# Shaping a nanobody against a DUF3253 domain-containing protein

A tryptophan on a strand was the only aromatic residue in this binding site, which lay on a DUF3253 domain-containing protein from Actinomycetes. Nearby helices and loops supplied leucines and many charged side chains. All structures and effects on binding described here were computed rather than measured.

Target sequence: MPDHPSADELRAEILRIAEQRGSDKTLCPSEAARGLGGDTWRDLMPEARRIAFDLAGEGLVDVTQHGDRVEPGVRGPIRIRWVGEPG

Starting nanobody: QVQLVESGGGLVQAGGSLRLSCAASGRTSILFAMGWFRQAPGKEREFVAAITLSVGRTYYADSVKGRFTISRDNAKNTVYLQMNSLKPEDTAVYYCAASPLPKGLRNEETYNYWGQGTQVTVSS

Modelled complex:
Amino acid sequence: MPDHPSADELRAEILRIAEQRGSDKTLCPSEAARGLGGDTWRDLMPEARRIAFDLAGEGLVDVTQHGDRVEPGVRGPIRIRWVGEPG
Amino acid sequence: QVQLVESGGGLVQAGGSLRLSCAASGRTSILFAMGWFRQAPGKEREFVAAITLSVGRTYYADSVKGRFTISRDNAKNTVYLQMNSLKPEDTAVYYCAASPLPKGLRNEETYNYWGQGTQVTVSS
């Protein structure tokens, strides 16, 4: 049985999937949540969303809706796109 | 918490080779990258190489490019540093380090977890 996933583990899962997909693709936060949360993955969604915006504030990912960058507080589903370290 | 244990250091003649290993244990699922730094006597610790654990992207200091290769074995939570064509100037304590973030991987301040170090001595 999985232990309760931490914010650090959820962040790591988001980064892992985002880097694998590269800057040409995106992920939904639910993909990281499902990877860690088992049957209770939906409970991780608010934190996954918060972490996505924190990572965007650090310049490591973009958070988008319909391809446009969005800020914290927007409603509706978001996508996460890898940016990584500036070149 | 994460623990890192280096091995494989020793004495080798110039021109020789050594392979360092660093085994990670504990909460390794939080890690994004691992790397190697080295510190020669009387000098500041310097970056040697780093690798991202998922994709395997690598980074090298200019002084070791072409001679050193970093690799990982995720099943063993271990990274390796293959050091070929060793020079006396490579003599140092080599430290394994790990980071949860993909930023500043050449900068030691990015790394949250450190091993105790392993001595590499290259004789002329």
């Amino acid at each position: 049985m999985p232990d309760h996933p931490s914010a650090d583990e959820l962040r790591a899962e988001i980064l892992r999937i985002a880097e694998q997909r590269g800057s040409d693709k995106t992920l939904c936060p639910s993909e990281a949540a499902r990877g860690l949360g088992g049957d209770t993955w939906r409970d991780l969604m608010p934190e996954a969303r918060r972490i996505a915006f924190d990572l965007a504030g650090e310049g490591l990912v973009d958070v988008t809706q319909h391809g446009d960058r969005v800020e914290p507080g927007v409603r509706g589903p978001i996508r996460i796109r890898w940016v990584g370290e500036p070149g | 918490q994460v623990q890192l244990v280096e091995s494989g250091g020793g004495l080798v003649q110039a021109g020789g080779s050594l392979r360092l290993s660093c085994a990670a244990s504990g909460r390794t699922s939080i890690l994004f990258a691992m790397g190697w730094f080295r510190q020669a006597p009387g000098k500041e610790r310097e970056f040697v190489a780093a690798i991202t654990l998922s994709v395997g992207r690598t980074y090298y200091a200019d002084s070791v490019k072409g001679r050193f290769t970093i690799s990982r074995d995720n099943a063993k939570n271990t990274v390796y540093l293959q050091m070929n064509s060793l020079k006396p100037e490579d003599t140092a304590v080599y430290y394994c380090a790990a980071s949860p973030l993909p930023k500043g991987l050449r900068n030691e301040e990015t790394y949250n977890y450190w091993g105790q170090g392993t001595q590499v001595t290259v004789s002329s």

Numbering runs sequentially along each chain, without an antibody scheme. Initially, the nanobody's CDR1 set I30 against target D8 and E9, and F32 against target L15, E19 and that tryptophan, W82. CDR2 met target E19 and Q20, while CDR3 reached target L15, L60, W82 and E85. Each step made replacements in the parent sequence, meaning the best nanobody up to that point.

## Step 1

R27->N in CDR1 and P100->L in CDR3 were predicted to strengthen binding, and both were kept. Position 27 gave up a hydrogen bond to target S6 and only brushed E9. Where proline had grazed target L15, leucine rested against R11. That added packing may explain the gain, though neither replacement was tested alone.

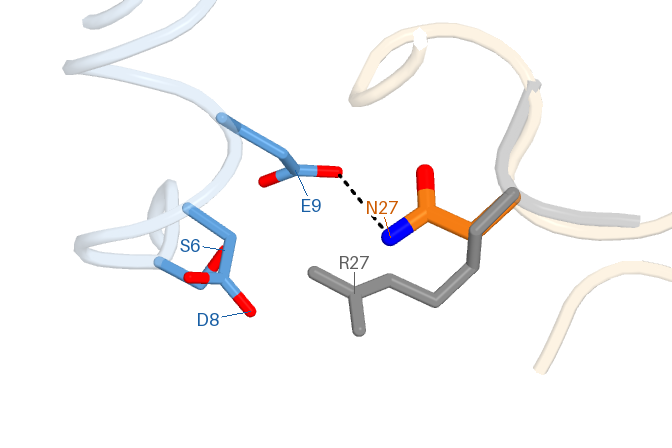
R27->N near target S6, D8 and E9, with the old side chain gray, the new one orange and target residues blue. Throughout, dashed lines are the polar contacts of just the one model drawn; the description keeps to bonds found in a majority of the models.

## Step 2

L100->W and G104->L, both in CDR3, scored far below the parent sequence. L100 had leaned on target R11, and the backbone of G104 had hydrogen-bonded to target E85. The variant could not be placed reliably, perhaps because tryptophan was too bulky for leucine's space.

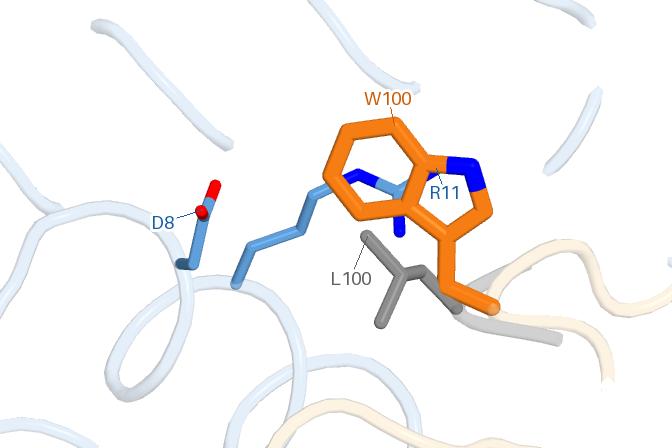
L100->W beside target D8 and R11.

## Step 3

P102->G in CDR3 came out far behind. Proline had nestled against target L15, L60 and W82, and with glycine no dependable binding arrangement emerged. This single replacement probably cost both hydrophobic contact and the stiffness that the ring gave the loop.

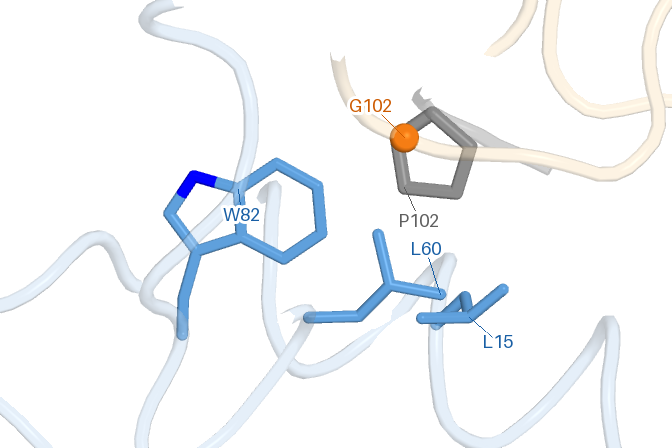
P102->G with target L15, L60 and W82.

## Step 4

F32->H in CDR1 with L101->D in CDR3 was predicted to weaken binding greatly. F32 had covered target L15, E19 and W82, and L101 had lain against target L60. The variant's position was uncertain, plausibly because polar side chains are costly to bury against a largely hydrophobic patch.

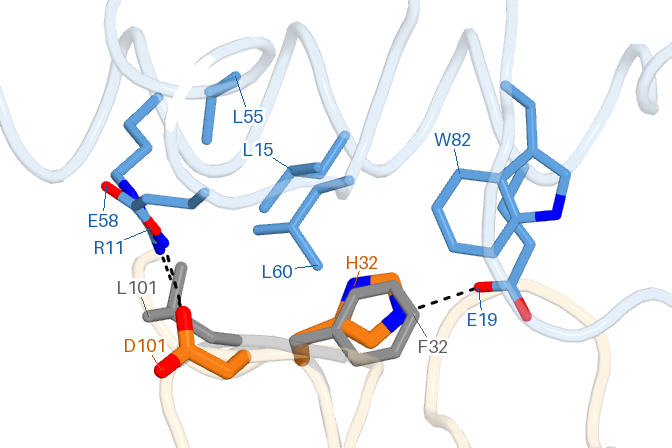
F32->H and L101->D among target residues including L15, E19, L60 and W82.

## Step 5

S29->Q in CDR1 and R106->W in CDR3 scored below the parent sequence. Glutamine skimmed target E9 and A12 as serine had. Tryptophan just reached target P86, whereas arginine had lacked a steady partner. Nanobody S54 also gained a hydrogen bond to target Q20, so the contacts did not explain the loss.

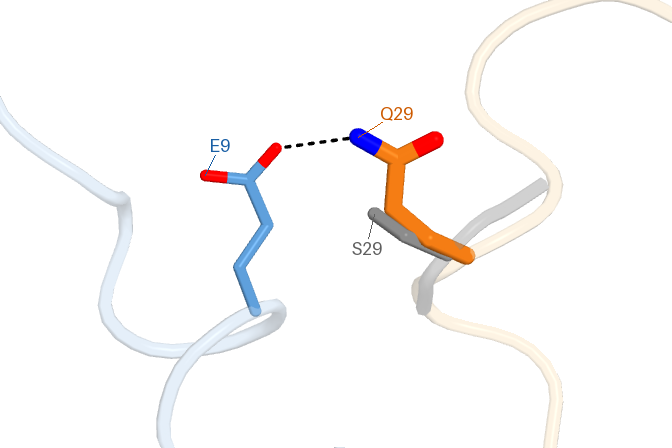
S29->Q next to target E9.

## Step 6

S54->M in CDR2 and L100->A in CDR3 fell far behind in the prediction. In the parent sequence, S54 had rested on target R16 and L100 on target R11, but the variant gave no trustworthy complex. Methionine may have crowded the target helix, or alanine may have been too short to reach its partner.

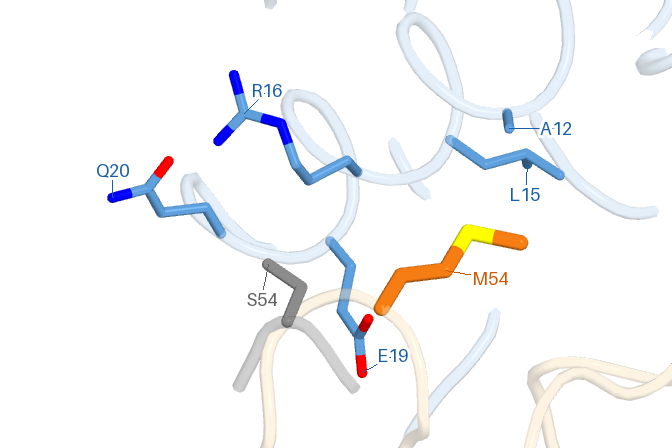
S54->M with target A12, L15, R16, E19 and Q20.

## Step 7

N27->D in CDR1 and Y59->I in CDR2 scored far below the parent sequence. Asparagine had lightly touched target E9, and aspartate put a negative charge close to that glutamate. Position 59 had no steady contact before or after, making repulsion the likelier cause, although an effect on the nanobody's own structure remained possible.

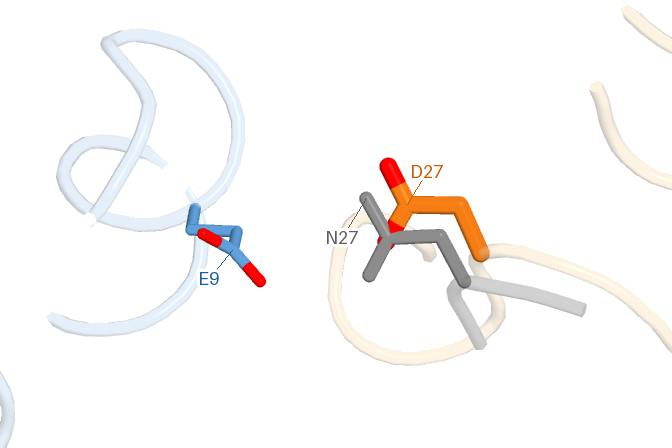
N27->D beside target E9.

## Step 8

S29->E and I30->L in CDR1, with Y59->L in CDR2, were predicted to weaken binding sharply. S29 had grazed target E9 and A12, I30 had pressed against target D8 and E9, and Y59 had made no lasting contact. No reliable placement resulted. Glutamate beside two acidic residues was a plausible culprit, as was leucine's different branching at position 30.

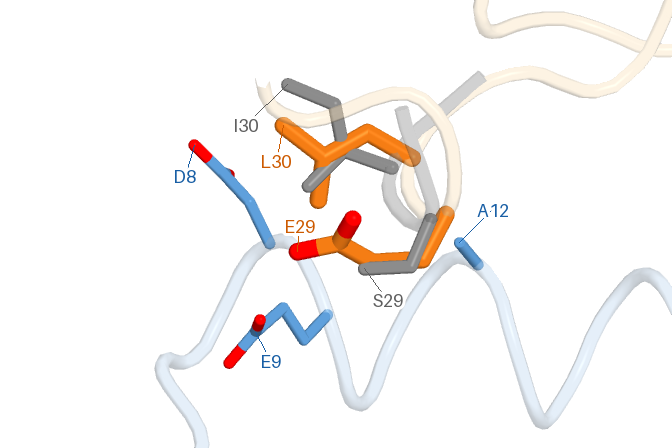
I30->L and S29->E near target D8, E9 and A12.

## Step 9

Y59->N in CDR2, with K103->I and R106->Y in CDR3, came out far behind. Of the original residues, only K103 had consistently touched the target, at L60, and the variant's contacts could not be established. Removing two positive charges may have hurt at this acidic site.

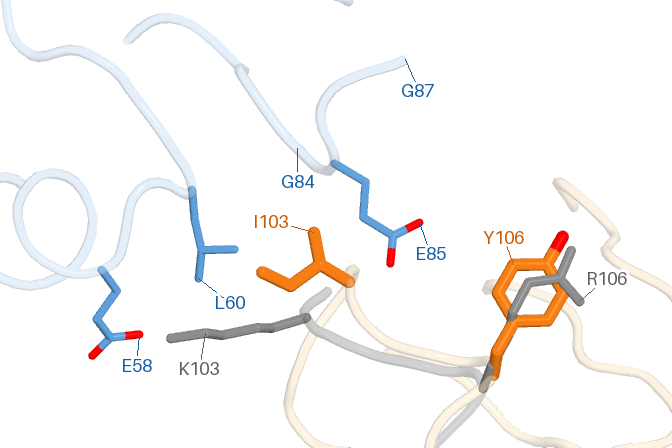
K103->I and R106->Y with target E58, L60, G84, E85 and G87.

## Step 10

F32->W alone, in CDR1, scored far below the parent sequence. Phenylalanine had fitted against target L15, E19 and W82, while tryptophan left the nanobody without a convincing position. Being aromatic was evidently not enough, and the larger ring probably did not fit.

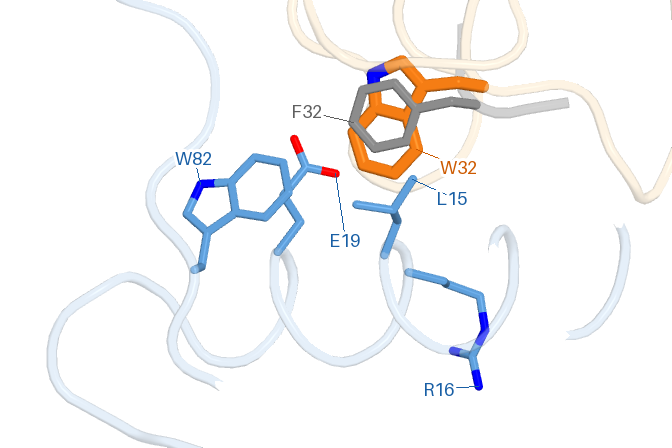
F32->W among target L15, R16, E19 and W82.

## Step 11

N27->R and F32->Y in CDR1, with S54->V in CDR2, were predicted to weaken binding. Arginine formed a salt bridge with target E9, and valine touched target Q20 as well as R16. Tyrosine hydrogen-bonded to target E19 and stayed against W82, but lost the packing on L15. Nanobody T52 also lost its hydrogen bond to target E19, so the new hydroxyl may have displaced an existing partner.

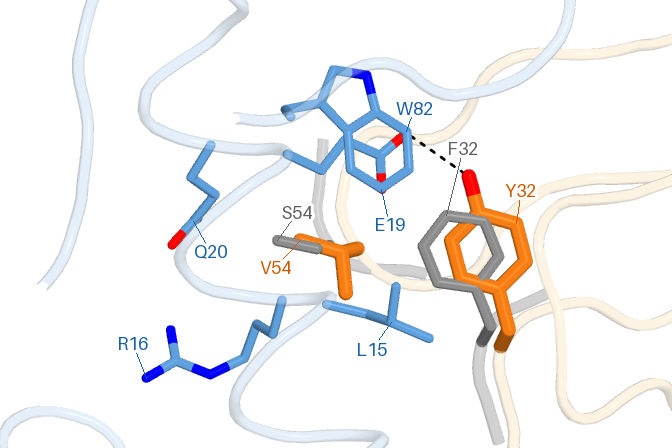
F32->Y and S54->V with target L15, R16, E19, Q20 and W82.

## Step 12

S54->G in CDR2 came out ahead and entered the parent sequence. Serine had sat against target R16, whereas glycine only brushed R16 and E19. Since direct contact became lighter, the benefit may have come from extra room or backbone freedom that let neighbouring residues settle.

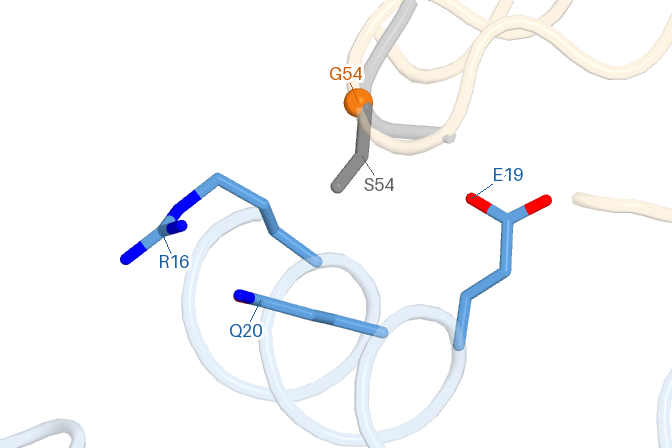
S54->G near target R16, E19 and Q20.

## Step 13

S29->P in CDR1 and K103->E in CDR3 scored far below the updated parent sequence. There, S29 had hydrogen-bonded to target E9, and K103 had formed a salt bridge with target E58. The variant had no credible placement. Proline lacked the hydroxyl for the first interaction, and glutamate probably turned the second into repulsion.

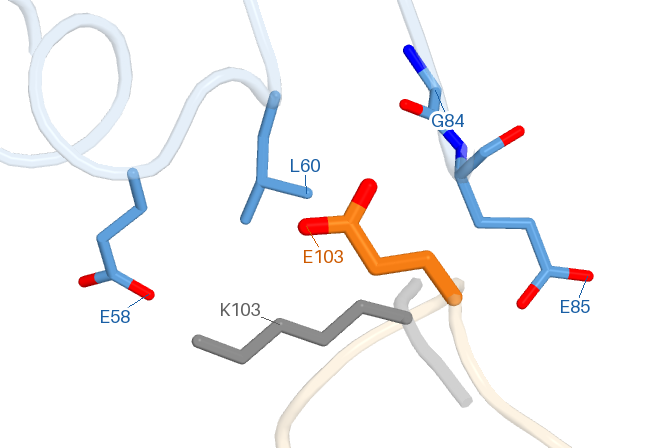
K103->E, with the variant laid onto the earlier design's pose, near target E58, L60, G84 and E85.

## Step 14

S29->R in CDR1, T52->S in CDR2 and G104->R in CDR3 were predicted to strengthen binding, and all were carried forward. R29 lay along target E9, exchanging serine's hydrogen bond for a salt bridge. S52 kept the hydrogen bond to target E19 without threonine's packing, and R104 preserved the backbone bond to target E85.

Elsewhere, nanobody N27 gained a hydrogen bond to target E9, and nanobody R57 a salt bridge with target E19. Better charge matching was a likely explanation, though no single replacement could be credited.

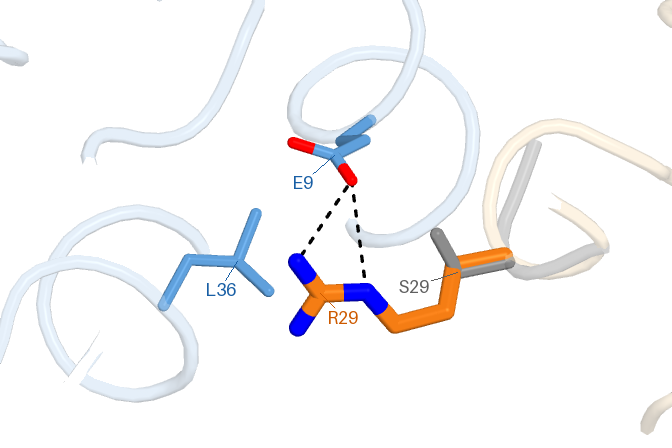
S29->R with target E9 and L36.

## Step 15

G54->D and R57->E, both in CDR2, came out far behind. G54 had skimmed target R16, and R57 had paired with target E19. The nanobody now sat differently, with neither new residue holding a stable contact. Repulsion from target E19 may have driven the more acidic loop away.

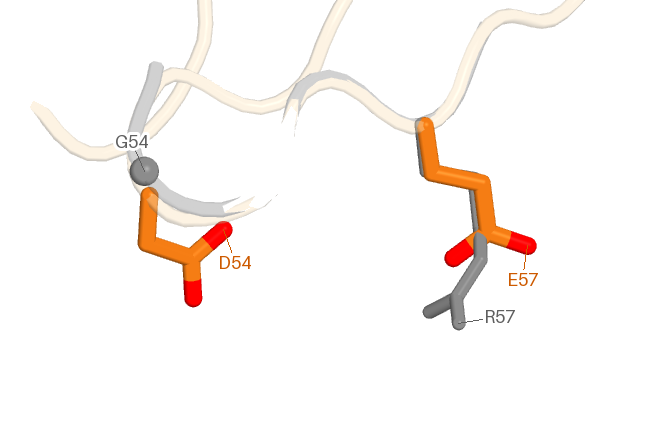
R57->E and G54->D, with the old binder laid onto the new pose and no target residue close enough to draw.

## Step 16

F32->H in CDR1, V55->L in CDR2 and R106->E in CDR3 scored far below the parent sequence. Histidine kept target L15 but left E19 and W82 for A12, hydrogen-bonding to its backbone. Leucine retained target E19 but lost Q20, and position 106 lost its contact with target G87.

Nanobody K103 gained contacts with target L60 and the E58 backbone, but nanobody S52 and R57 both let go of target E19. The losses around target E19 and W82 probably outweighed the gains.

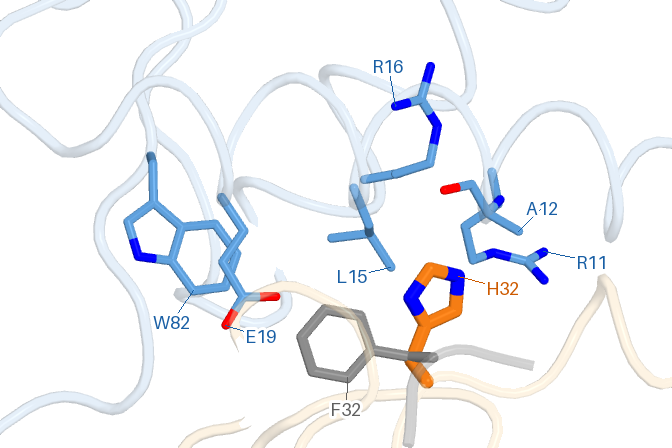
F32->H among target R11, A12, L15, R16, E19 and W82.

## The resulting design

The best design came from step 14 and scored far above the start, with a confidently predicted interface. It carried R27->N, S29->R, T52->S, S54->G, P100->L and G104->R.

Final nanobody: QVQLVESGGGLVQAGGSLRLSCAASGNTRILFAMGWFRQAPGKEREFVAAISLGVGRTYYADSVKGRFTISRDNAKNTVYLQMNSLKPEDTAVYYCAASLLPKRLRNEETYNYWGQGTQVTVSS

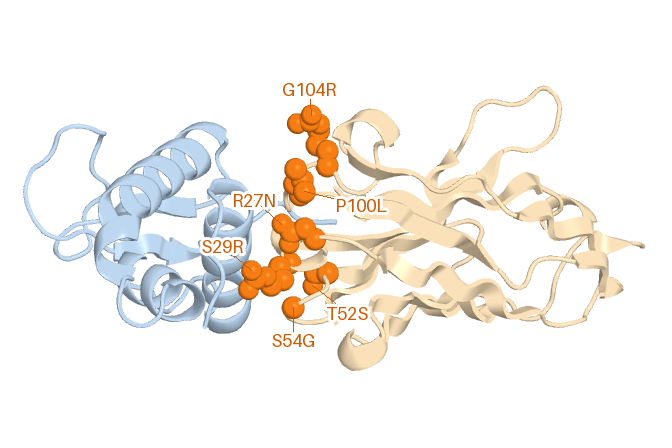
The whole final complex, with the target pale blue, the binder pale orange and side chains that differ from the start as orange spheres.

## What this target wants from a binder

The predictions favored closely fitted hydrophobic residues over target L15, L60 and W82. The clearest evidence was for nanobody F32 and P102, where single replacements caused large losses. Nanobody I30, L100 and L101 added aliphatic packing, though they were only changed in combinations.

Around that core, the favored nanobody met acidic residues with positive charges or hydrogen-bond donors: N27 and R29 for target E9, S52 and R57 for target E19, K103 for target E58, and the backbone of position 104 for target E85. Glycine did best at nanobody position 54.

The predictions argued against glycine at nanobody position 102 and a larger or more polar ring at 32. Every variant that introduced an acidic residue also fell far behind, although each carried several replacements. An added hydrogen bond or salt bridge did not guarantee improvement, and the favored designs preserved the existing contacts with target L15, E19 and W82.